Client: The target is inorganic pyrophosphatase from Oscillatoriales.

Target sequence: MNNLNSHYSDTDWIEKVHQLLLEIARASVSDQPLLPENVAERALPLANKAKSIQEKADSLIIPSDSLEWVGKVRQLLLDLSRASLADIPRLPVDIAESSLTLAKTAKEIKDKVADKNRSCQ

Starting minibinder: SREERRRFLKVAGEYVKYAVEQGEITEEEAREMMRQLERYKEEFPELYARVVAEVDAAIAEKRAQ

Consultant: All structures and binding outcomes here are computed predictions, not assay measurements.

Client: Does binding go down after the binder mutation Y18→L?

Consultant: Yes, predicted binding falls. Y18, on the binder's first helix, hydrogen-bonds to target H18 and packs against L22, L100 and K104. Leucine is shorter and has no hydroxyl, which may explain why the variant finds no reliable pose. The starting design remains the baseline.

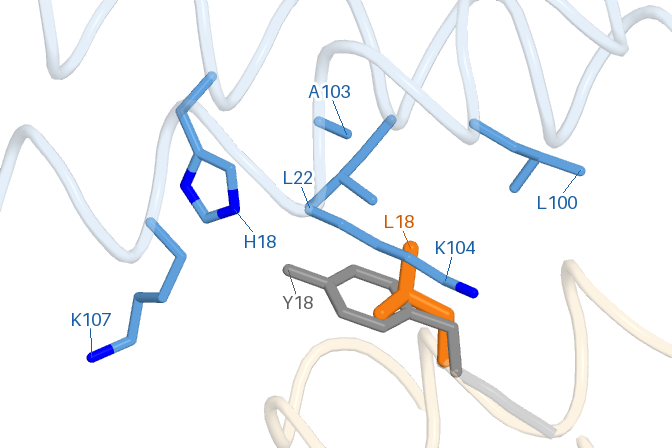
Y18→L near target H18, L22, L100 and K104, with the old side chain gray, the new one orange and target residues blue. In every panel, a dashed line is a polar contact in that particular model; the description keeps to bonds found in a majority of the models.

Client: Is R7→E/E14→Q/E24→D/E29→D harmful or helpful?

Consultant: Harmful, in the prediction. In the baseline, R7 forms salt bridges with target D94 and E97, E14 with target K104, and E29 with target R26, while E24 rests on target L22. The variant's placement is uncertain. Putting an acid beside D94 and E97 is a plausible cause, but no mutation is isolated.

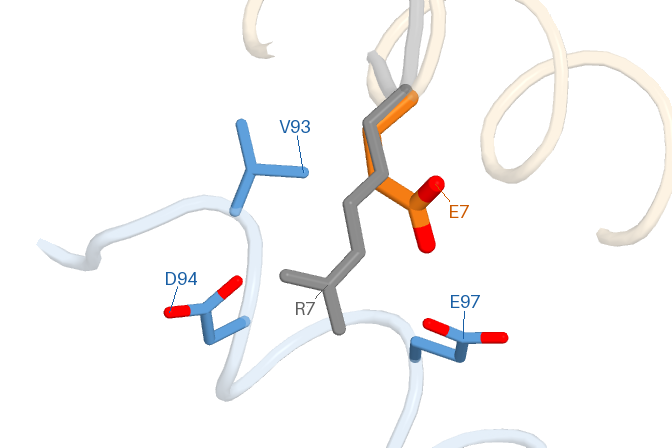
R7→E beside target V93, D94 and E97.

Client: What is the impact of R7→D/E14→L/Y15→F/E24→L?

Consultant: Predicted binding strength decreases, and no dependable pose emerges. Position 7 again turns acidic, and positions 14 and 24 lose their charges. Y15, which lies against target A25, R26 and V29, keeps its ring but loses its hydroxyl. Any of these could contribute.

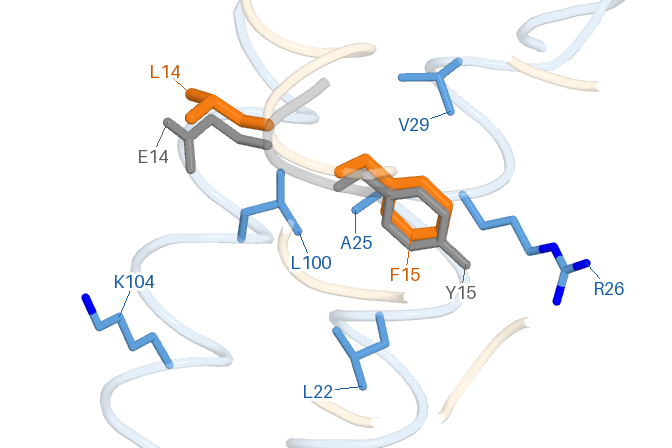
Y15→F and E14→L near target L22, A25, R26, V29, L100 and K104.

Client: Is the binder improved by V11→T?

Consultant: It appears not; predicted binding is about the same. V11, on the first helix, packs against target V93, A96 and E97. Threonine keeps A96 and E97, and its similar size and branching probably make it tolerable. The baseline keeps valine.

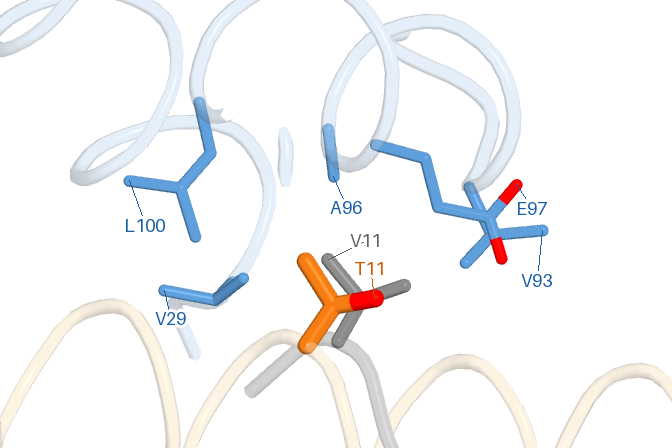
V11→T with target V93, A96 and E97.

Client: Does binding drop with E24→R?

Consultant: No, it is predicted to rise. In the loop after the binder's first helix, E24 only packs on target L22. Arginine keeps that contact and adds a hydrogen bond to target H18. Its reach and donor groups seem to outweigh the nearby positive charge of target K110. This becomes the baseline.

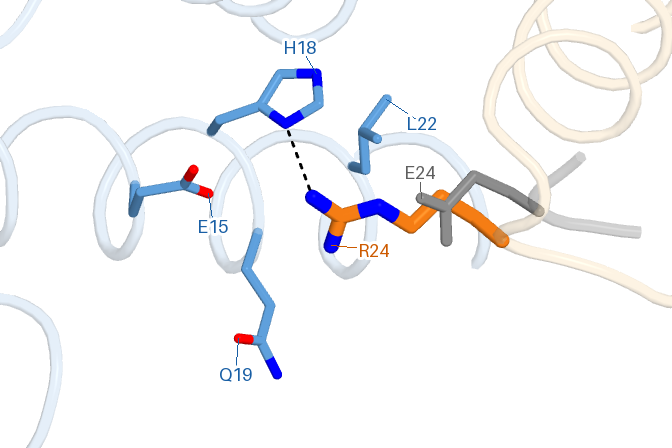
E24→R with target E15, H18, Q19 and L22.

Client: Does E14→W help or harm the complex?

Consultant: It is predicted to do considerable harm. In the current baseline, E14 merely grazes target L100, and with tryptophan the binder has no convincing placement. So little contact is at stake that the added bulk is the likelier problem.

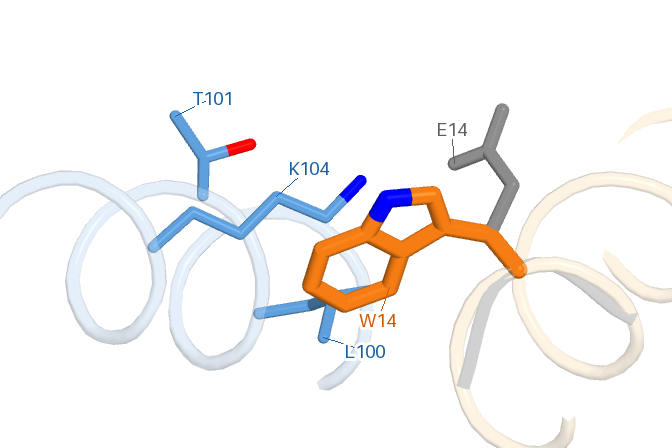
E14→W laid onto the earlier pose, near target L100, T101 and K104.

Client: How does R39→Y affect binding strength?

Consultant: It decreases in the model. R39, on the binder's second helix, forms a salt bridge with D31 in a target loop. Tyrosine makes no lasting target contact, which suggests that this site wants a positive charge.

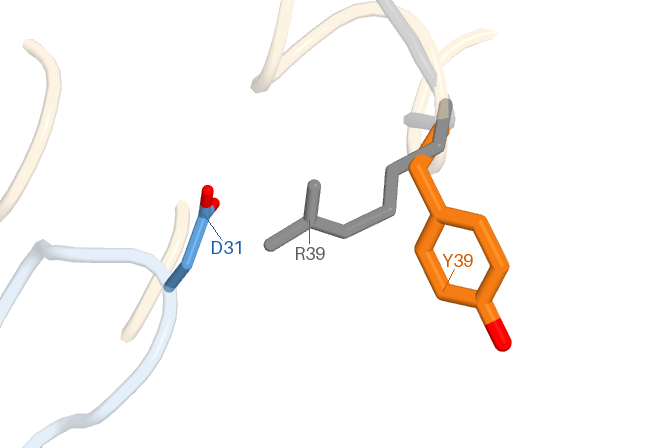
R39→Y beside target D31.

Client: Is R7→V an improvement?

Consultant: It appears not; predicted binding worsens sharply, with no trustworthy pose. In this baseline, R7 packs on target V93. Valine is hydrophobic but much shorter, and offers no charge to nearby target D94 and E97. Together with the acidic replacements, this suggests a need for a long, positive side chain.

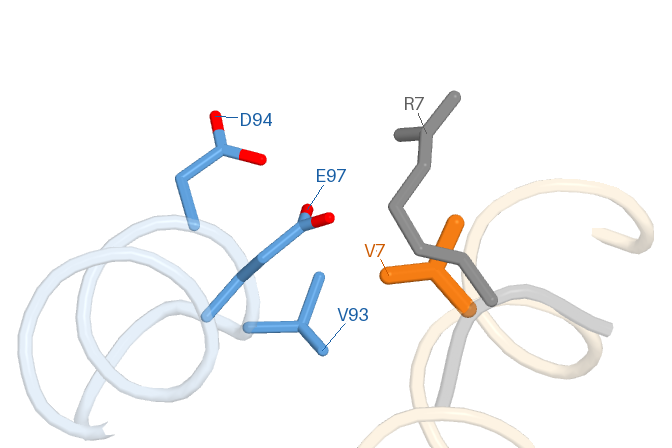
R7→V near target V93, D94 and E97.

Client: Does binding weaken after M33→Y?

Consultant: Yes, according to the prediction. M33, on the second helix, lightly touches target R26 and V29, whereas tyrosine only brushes R26. Binder V11 also loses target V93, and binder E29 loses its salt bridge to R26. The rigid ring may fit less easily than flexible methionine.

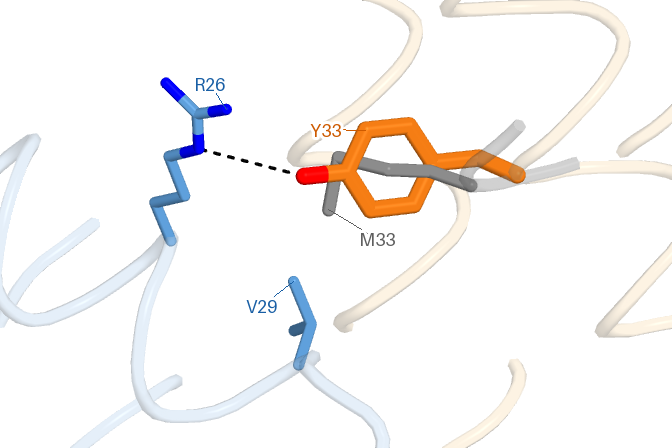
M33→Y with target R26 and V29.

Client: Is V11→M helpful or harmful?

Consultant: Very harmful, as modelled. Valine sits against target V93, A96 and E97, but with methionine the complex has no reliable arrangement. Since threonine is tolerated, the site probably has room only for a compact side chain.

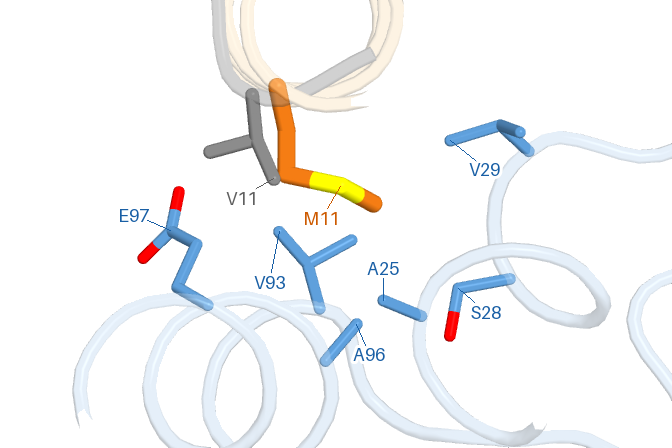
V11→M among target A25, S28, V29, V93, A96 and E97.

Client: What does Q36→E do to binding strength?

Consultant: Predicted strength increases greatly. Q36, on the second helix, packs against target D31; glutamate lies against target V29 instead. Binder F8 leaves V29 and gains target S28, P33 and L91, while binder V11 loses V93 and Y15 loses V29. Repulsion from D31 may encourage this rearrangement, and the fuller seating of F8 could explain the gain. This is the new baseline.

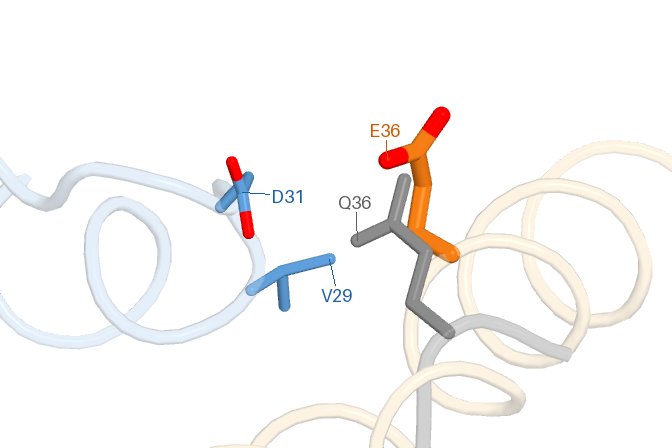
Q36→E with target V29 and D31.

Client: Is the binder better with V16→M?

Consultant: It appears not; predicted binding is far worse. V16, on the first helix, just reaches target V29, and methionine holds no steady contact. Binder F8 returns to V29, giving up target S28, P33 and L91. Binder E29 regains its salt bridge to target R26, but that apparently cannot compensate.

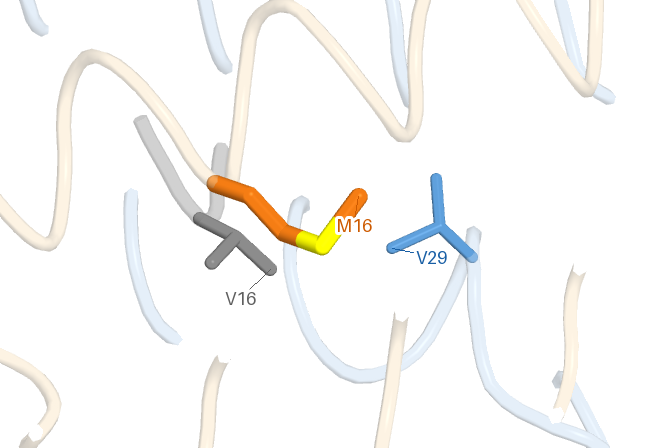
V16→M near target V29.

Client: Does binding fall after V52→K?

Consultant: Yes, steeply in the prediction. Position 52 is on the binder's third helix, and neither residue has a stable target contact. Yet binder F8 again trades target S28, P33 and L91 for V29. Lysine may disturb the packing between the binder's own helices, though the contacts cannot establish that.

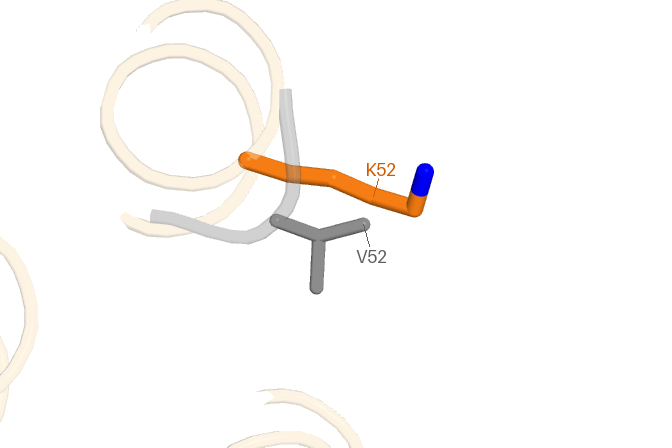
V52→K, with no target residue close enough to draw.

Client: Is F8→V/Y15→A/Q22→D/R39→N harmful or helpful?

Consultant: The model finds it harmful. At position 8, valine keeps target V93 but loses S28, P33 and L91. At 15, alanine loses target L22. At 39, asparagine still touches target D31 but lacks arginine's salt bridge and its hydrogen bonds to the backbone of V29 and S30. Binder D22 turns a faint contact with target K107 into a salt bridge. The losses seem to dominate, but their shares are unknown.

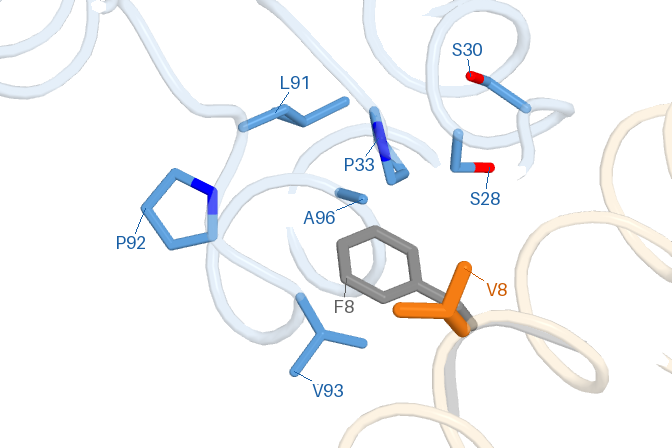
F8→V with target S28, P33, L91 and V93.

Client: What is the impact of R2→S/R6→E/F8→Y/E14→G?

Consultant: Computed binding strength increases. Y8 packs on target P33, P92 and V93, no longer on S28, and hydrogen-bonds to the backbone of L91 and V93. Positions 2 and 6 make no steady target contact before or after, and 14 still only skims target L100. Binder R24 gains a hydrogen bond to target Q19, V11 reaches L100, and L37 meets V29. Tyrosine's added polar contacts are an appealing explanation, but its effect is not isolated. All these mutations enter the baseline.

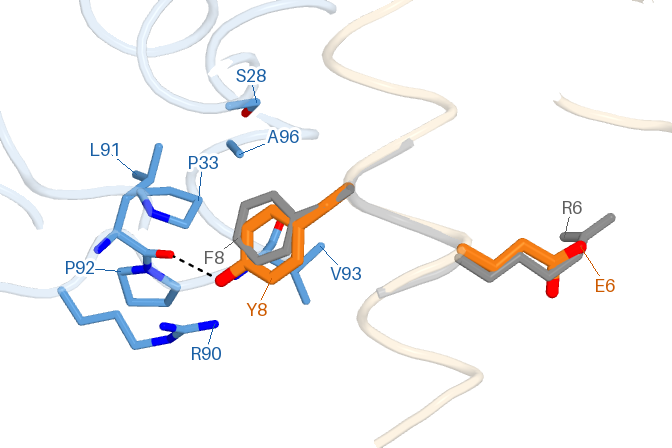
F8→Y and R6→E, with target P33, L91, P92 and V93.

Client: Does E4→K improve the binder?

Consultant: It appears not; predicted binding is much worse. E4, early in the first helix, barely reaches target V93, and lysine holds no contact. The pose shifts: binder Y8 loses target P92, R24 loses its bond to Q19, and L37 loses V29. E4's faint contact does not explain so large an effect.

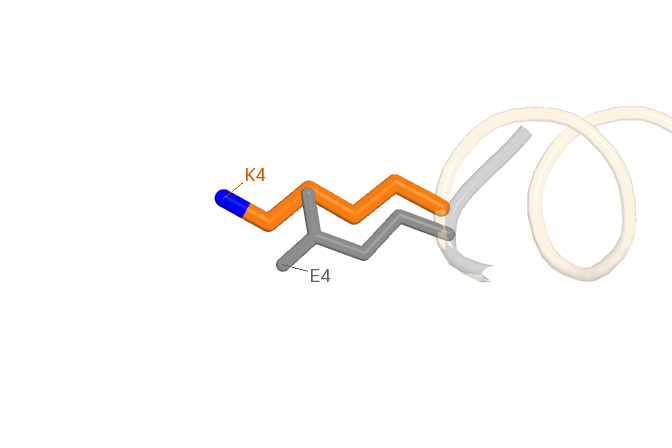
E4→K, with the old binder laid onto the new pose and no target residue close enough to draw.

Client: Which design is best overall?

Consultant: The one carrying R2→S/R6→E/F8→Y/E14→G/E24→R/Q36→E. It is predicted to bind far better than the start, with a confidently modelled interface.

Final sequence: SSEERERYLKVAGGYVKYAVEQGRITEEEAREMMRELERYKEEFPELYARVVAEVDAAIAEKRAQ

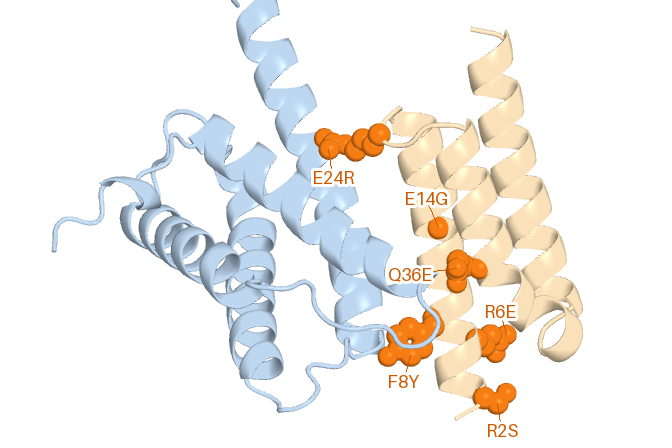
The final complex, with the target pale blue, the binder pale orange and side chains differing from the start as orange spheres.

Client: What does this target want from a binder?

Consultant: Along the binder's first helix, the predictions favor arginine at 7 for target D94 and E97, and an aromatic at 8, tyrosine in the best design, for the loop around target P33 and L91. They favor a compact residue at 11 against target A96, and keeping Y15 and Y18 around target L22. In the binder's loop, arginine at 24 reaches target E15, H18 and Q19. On the second helix, M33, E36 and L37 gather around target V29, while R39 pairs with target D31.

The predictions argue against losing the arginines at 7 and 39, putting leucine at 18, or adding bulk at 11, 14, 16 or 33. They also disfavor lysine at 4 or 52, so a position with little or no target contact is not necessarily free to change.